The target was a bacterial polymerase beta nucleotidyltransferase domain-containing protein.

Target sequence: MKLNQKTVKKIIKYFSKKPEVAAVYLYGSYARGEARADSDIDLAVLVTDTRKYKGFSIPQVIFSADLEKITGKKVEVQDLTACSVEFAHRVLSEGKLLTSNNEKERVNFQTSIVRKYFDLKPILDEYNYYLAKIIKRGELHVRYPTH

Starting nanobody (VHH), numbered sequentially along the chain: QVQLQESGGGLVQPGGSLRLSCAASGFTISNSWMYWVRQAPEKGLEWVSTITAGEGYTYYKDSVKGRFTVSRDNAKNTLYLQMNSLKPEDAAQYYCAKGYNTPYVDLDLEDFLDYRGQGTQVTVSS

All structures and effects on binding described here were computed predictions, not measurements.

In round 1, under the CDR3 mutation D108S, interaction with the target was predicted to be disfavoured. Binder D108 had only grazed target Q5, yet the serine variant could not be placed on the target with confidence. So light a contact did not explain the loss. The starting design remained the baseline, the best design so far against which each mutation was compared.

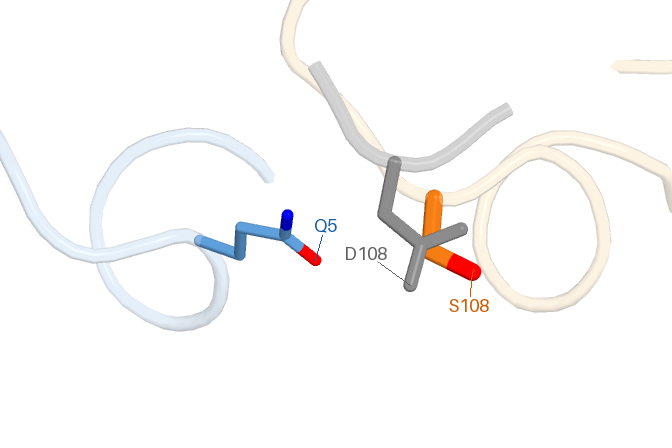
D108S beside target Q5, with the old side chain in gray, the new one in orange and the target in blue. These views use one predicted model apiece and draw its polar contacts as dashes; the text goes by what most predictions agree on, which may be fewer bonds.

In round 2, with D106W in CDR3, the modelled hold of the binder on the target loosened. The aspartate had formed a salt bridge with target K96, whereas the tryptophan variant had no reliable binding geometry. Exchanging a complementary charge for a bulky neutral ring probably suited this lysine poorly, and D106 was kept.

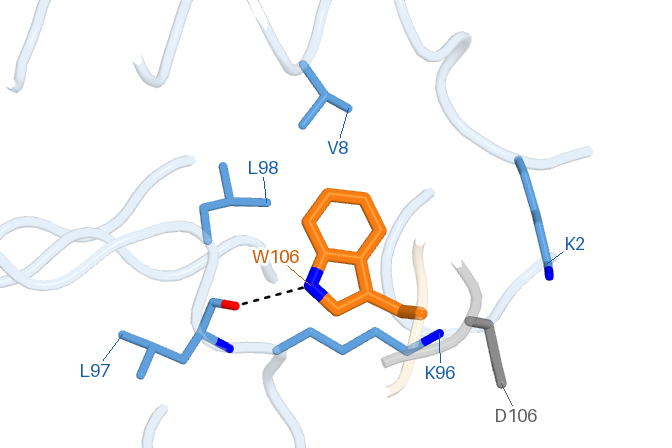
D106W with target K2, V8, K96, L97 and L98.

In round 3, with D111N applied to CDR3, predicted binding was essentially maintained. Both aspartate and asparagine hydrogen-bonded to target K9 through the binder's backbone, which suggested that this contact did not need a negative side chain. The baseline was unchanged.

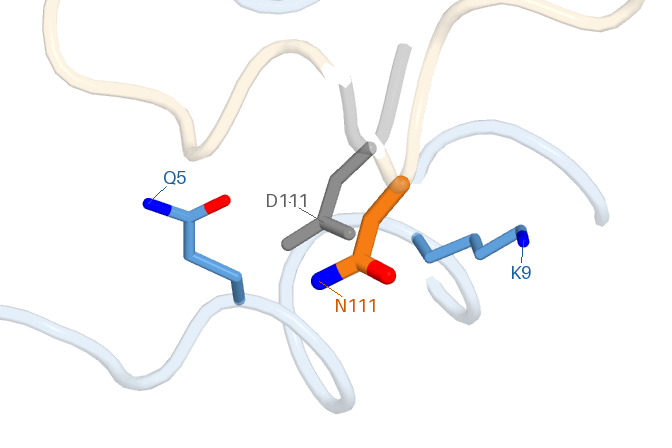
D111N with target Q5 and K9.

In round 4, under the CDR3 mutation P103L, interaction was predicted to be strongly favoured. Proline had rested against target L97, and leucine kept that contact while adding a backbone-to-backbone hydrogen bond with the same residue. Binder Y104 also paired its backbone with that of target L97, and binder N101 and T102 gained hydrogen bonds to the backbones of target S100 and L97, respectively. Proline lacks an amide hydrogen and restricts the chain, so replacing it probably let the loop align with the target strand while preserving a nonpolar contact. P103L entered the baseline.

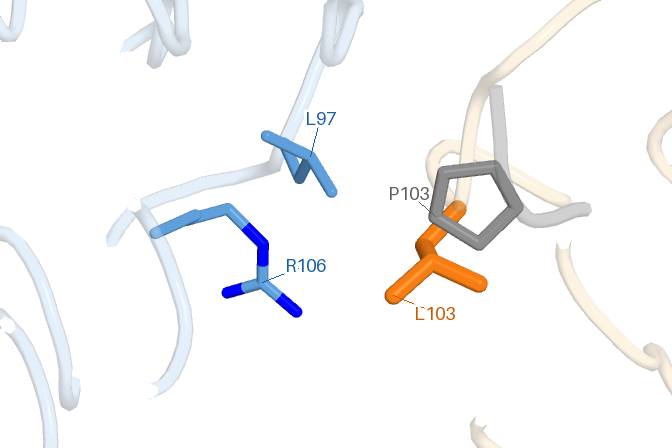
P103L with target L97 and R106.

In round 5, with F112S in CDR3, the predicted hold on the target loosened sharply. The phenylalanine had lain against Q5, V8, K9 and I12 along a target helix, whereas serine made no lasting contact. A small polar side chain presumably could not cover this partly nonpolar surface, and a new contact between binder D106 and target K2 did not compensate. The mutation was discarded.

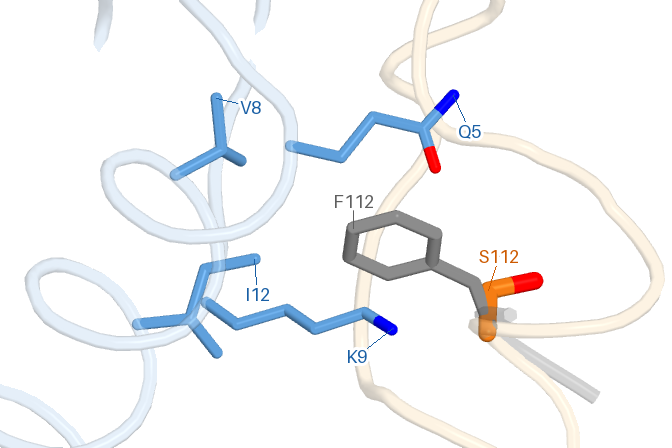
F112S with target Q5, V8, K9 and I12.

In round 6, with N101L applied to CDR3, computed binding was greatly reduced. The backbone of binder N101 had hydrogen-bonded to target T99 and to the backbone of target S100, which the asparagine side chain also engaged. The leucine variant gave no dependable model of the complex. Leucine is similar in size but has no side-chain amide, and that group may have helped hold the loop against the strand. N101 was retained.

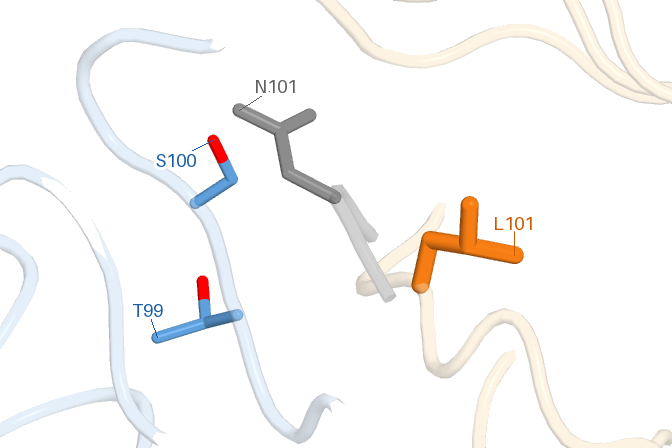
N101L with target T99 and S100.

In round 7, under the CDR3 mutation V105P, interaction was predicted to be favoured. Valine had made no persistent contact, whereas proline sat against target K96. Binder Y104 gained contact with target V8, and binder D106 gained contact with target K2 and a backbone hydrogen bond to target Q5. In exchange, the hydrogen bonds from binder T102 and L103 to the backbone of target L97 were lost. The ring may have fixed the loop in a shape that presented its neighbours well, so the value of proline appeared to depend on its position. V105P joined P103L in the baseline.

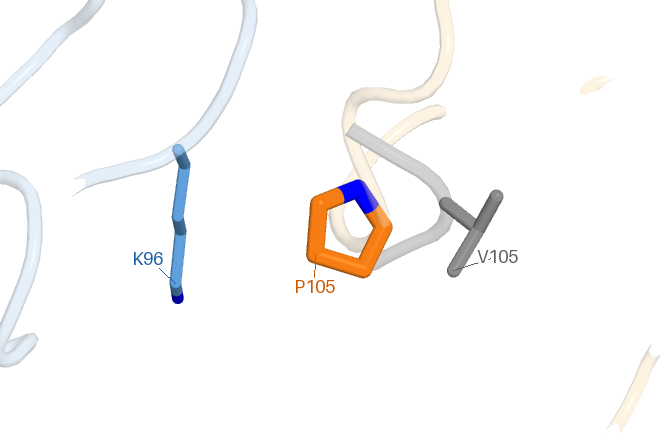
V105P with target K96.

In round 8, with N31S in CDR1, the modelled hold on the target was about the same. Neither asparagine nor serine engaged the target consistently, as would fit a position outside the interface. The mutation was not carried forward.

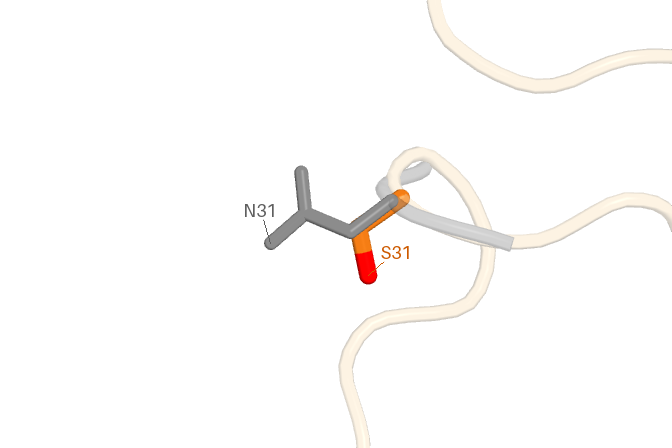
N31S, with no target residue near enough to be drawn.

In round 9, with W33F applied to CDR1, binding was expected to be much reduced. Tryptophan had packed against target S100 and E103, but phenylalanine only brushed S100. Binder N101 also lost its hydrogen bonds to target S100, although binder D106 gained packing against target K96. The larger indole ring probably both reached the target and supported the adjacent part of CDR3. W33 stayed in the baseline.

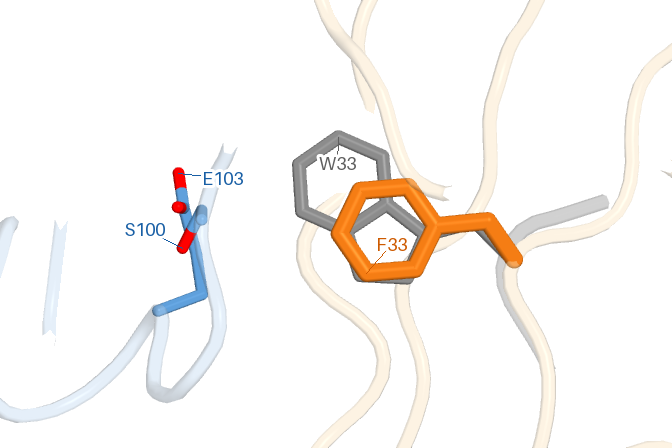
W33F with target S100 and E103.

In round 10, under the CDR3 mutation F112Q, interaction was predicted to be strongly disfavoured. Phenylalanine had covered target V8, K9 and I12, while glutamine found no stable partner. Binder L103 and Y104 lost, respectively, their packing and backbone pairing with target L97, and binder D108 lost its packing against target Q5. New contacts from binder T102 to target I12 and binder L107 to target V8, along with a salt bridge from binder D111 to target K9, did not offset these losses. The loop appeared to have rearranged at the expense of its strand contacts, and the mutation was rejected.

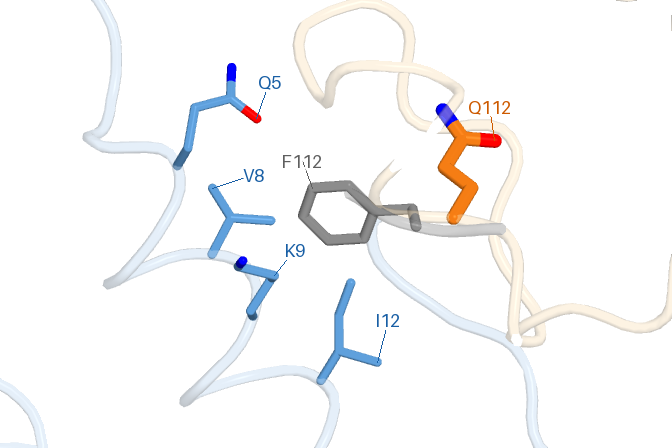
F112Q with target Q5, V8, K9 and I12.

In round 11, with W33S in CDR1, the computed hold on the target loosened markedly. Serine kept none of the tryptophan's packing against target S100 and E103. Hydrogen bonds from binder Y59 to target R106 and from the binder N101 side chain to target S100 disappeared, as did the contact of binder Y104 with target L26. Removing the ring probably left a gap that unsettled the surrounding interface. The baseline was unchanged.

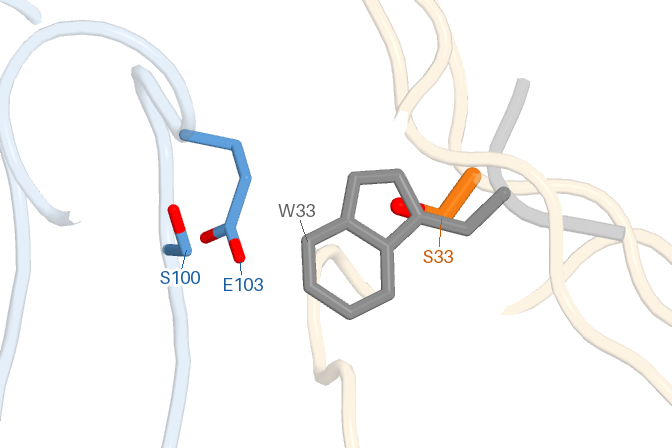
W33S with target S100 and E103.

In round 12, with D108Y applied to CDR3, predicted binding fell steeply. In this baseline, the aspartate lay against target Q5 and hydrogen-bonded to it through the binder's backbone. Tyrosine preserved the packing but not the bond, and a salt bridge gained between binder E55 and target K104 did not make up the difference. Since serine had also fared worse, aspartate may have supported the local loop shape in a way that size alone did not capture. D108 was kept.

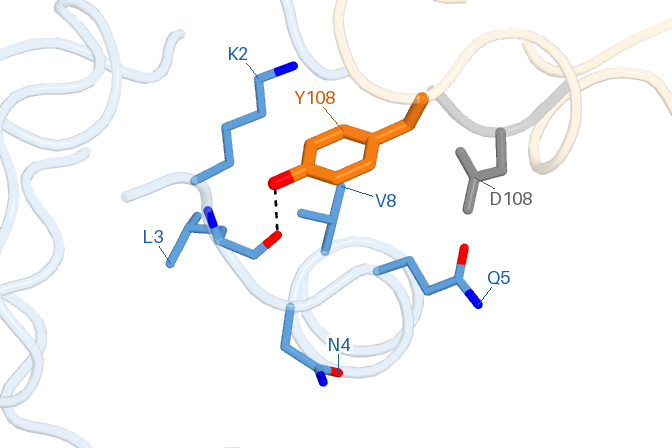
D108Y with target K2, L3, N4, Q5 and V8.

In round 13, under the CDR2 mutation Y57E, interaction was predicted to be heavily disfavoured. Tyrosine had rested on E103, K104 and V107 of a target helix, and the glutamate variant could not be positioned reliably. The mutation removed a broad aromatic surface and may have brought a negative charge too close to target E103, despite the adjacent lysine. It was not adopted.

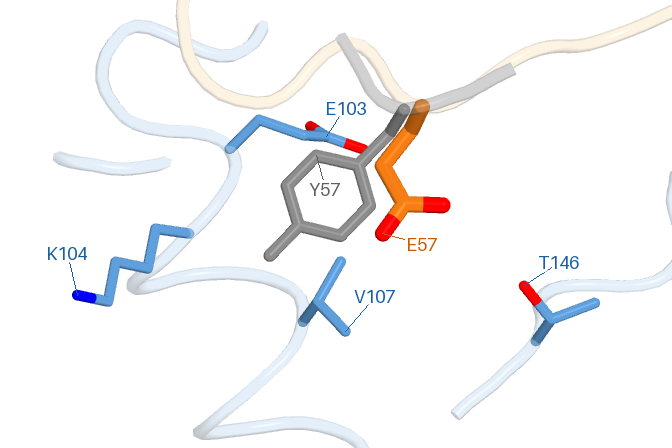
Y57E with target E103, K104, V107 and T146.

In round 14, with F112R in CDR3, the predicted hold on the target was roughly unchanged. Arginine made no sustained contact in place of the phenylalanine's packing against target V8, K9 and I12, although binder L107, D111 and T102, respectively, gained packing against those residues. Meanwhile, binder W33 lost contact with target E103, binder Y100 lost contact with target I12, and binder Y59 lost its hydrogen bond to target R106. These contacts did not explain why arginine was tolerated when serine and glutamine were not, but the result argued against a strict need for an aromatic ring. F112 remained in the baseline.

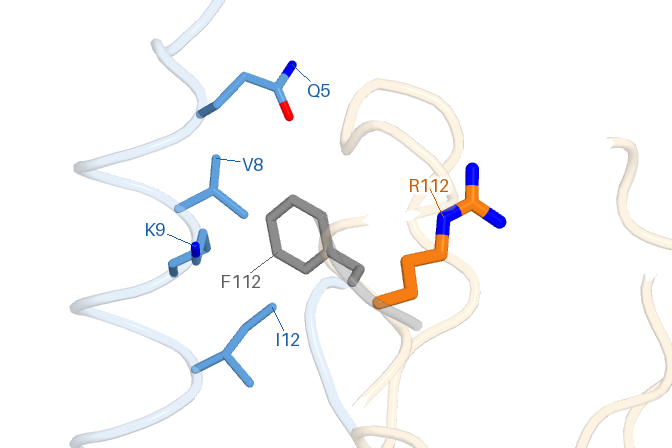
F112R with target Q5, V8, K9 and I12.

In round 15, with L103E applied to CDR3, modelled binding was greatly reduced. Leucine had packed against target L97, whereas the placement of the glutamate variant was uncertain. Glutamate has the backbone amide hydrogen that proline lacked, so that feature alone appeared insufficient. The position probably also needed a nonpolar side chain to face the target leucine, and binder L103 was retained.

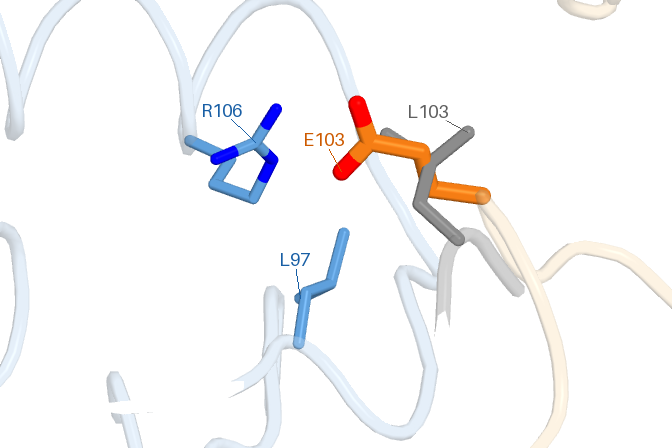
L103E overlaid on the baseline pose, with target L97 and R106.

In round 16, under the CDR2 mutation Y59F, interaction was predicted to be strongly disfavoured. Tyrosine had hydrogen-bonded to target E103 and R106 while packing against the former, and the phenylalanine variant yielded no trustworthy complex. Because only the hydroxyl was removed, its bonds to these charged residues were the likely source of the difference. Y59 was kept.

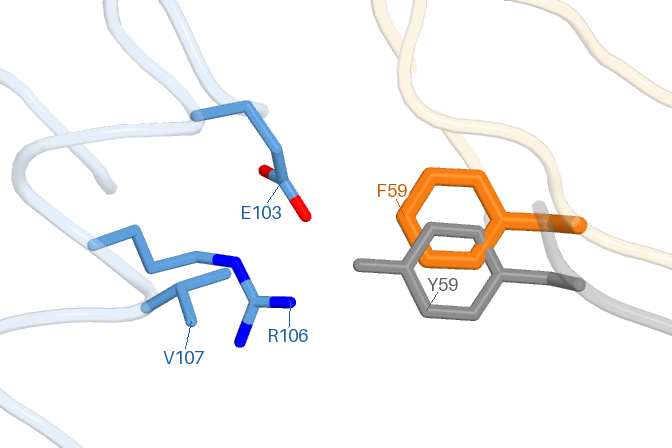
Y59F with target E103, R106 and V107.

In round 17, with W33H in CDR1, the modelled hold on the target loosened greatly. Histidine replaced the tryptophan's packing against target S100 and E103 with a hydrogen bond to the S100 backbone, and the binder shifted on the target. Binder Y59 lost its bond to target R106, while binder N101 lost its backbone bond to target T99 and its side-chain bond to target S100. A new polar contact apparently could not substitute for the bulk of the indole, and the mutation was discarded.

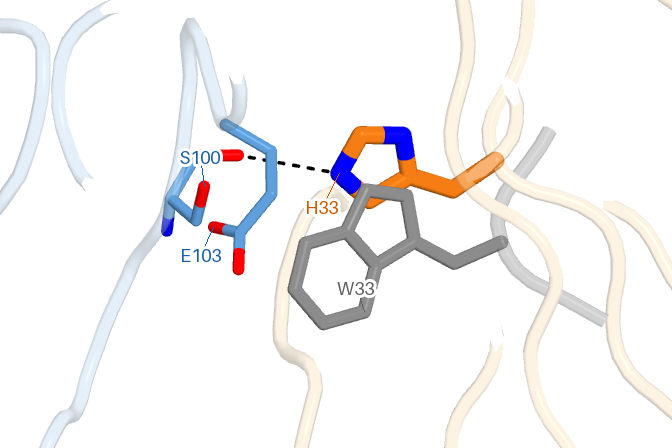
W33H with target S100 and E103.

In round 18, with W33T applied to CDR1, binding was expected to be far weaker. Threonine made no regular contact where tryptophan had met target S100 and E103. Binder Y59 again lost its bond to target R106, and binder D106 lost its packing against target K2 and its salt bridge with target K96. As with phenylalanine, serine and histidine, the side chain was probably too small to fill the site. W33 was retained.

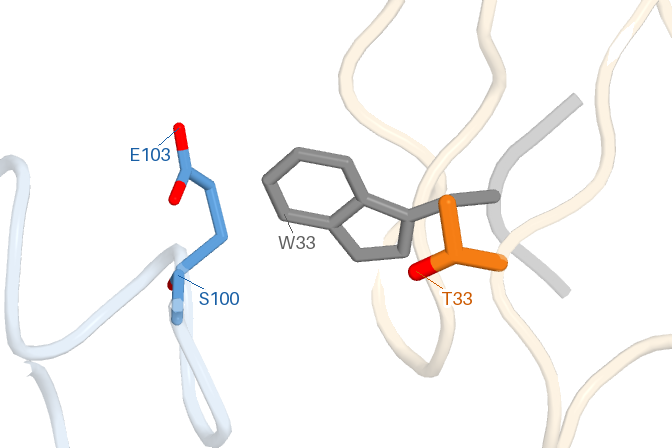
W33T with target S100 and E103.

The best design overall carried P103L and V105P. It was predicted to bind far better than the starting nanobody, and its interface was modelled with confidence.

Final sequence: QVQLQESGGGLVQPGGSLRLSCAASGFTISNSWMYWVRQAPEKGLEWVSTITAGEGYTYYKDSVKGRFTVSRDNAKNTLYLQMNSLKPEDAAQYYCAKGYNTLYPDLDLEDFLDYRGQGTQVTVSS

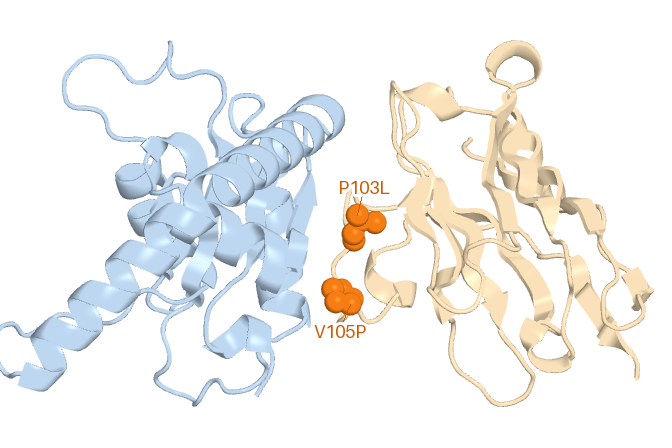
The whole final complex, with the target in pale blue, the binder in pale orange and the side chains introduced by P103L and V105P as orange spheres.

Taken together, the predictions favoured a binder whose CDR3 ran along the target strand from K96 to S100. On the binder, this called for a hydrogen-bonding asparagine at 101, a nonpolar leucine at 103, backbone pairing from Y104, proline at 105 and an aspartate at 106 within reach of target K2 and K96. Against the target helix spanning Q5 to K13, aspartate was preferred at binder position 108 and phenylalanine served well at 112, although arginine was tolerated there. Around target S100 and the helix from E103 to V107, the predictions favoured the full indole of binder W33, the aromatic ring of Y57 and the hydroxyl of Y59. Binder positions 31 and 111 accepted conservative changes without benefit. The choices to avoid in the binder were smaller residues at 33, glutamate at 57 or 103, proline at 103, loss of the polar groups at 59, 101 or 106, serine or tyrosine at 108, and serine or glutamine at 112.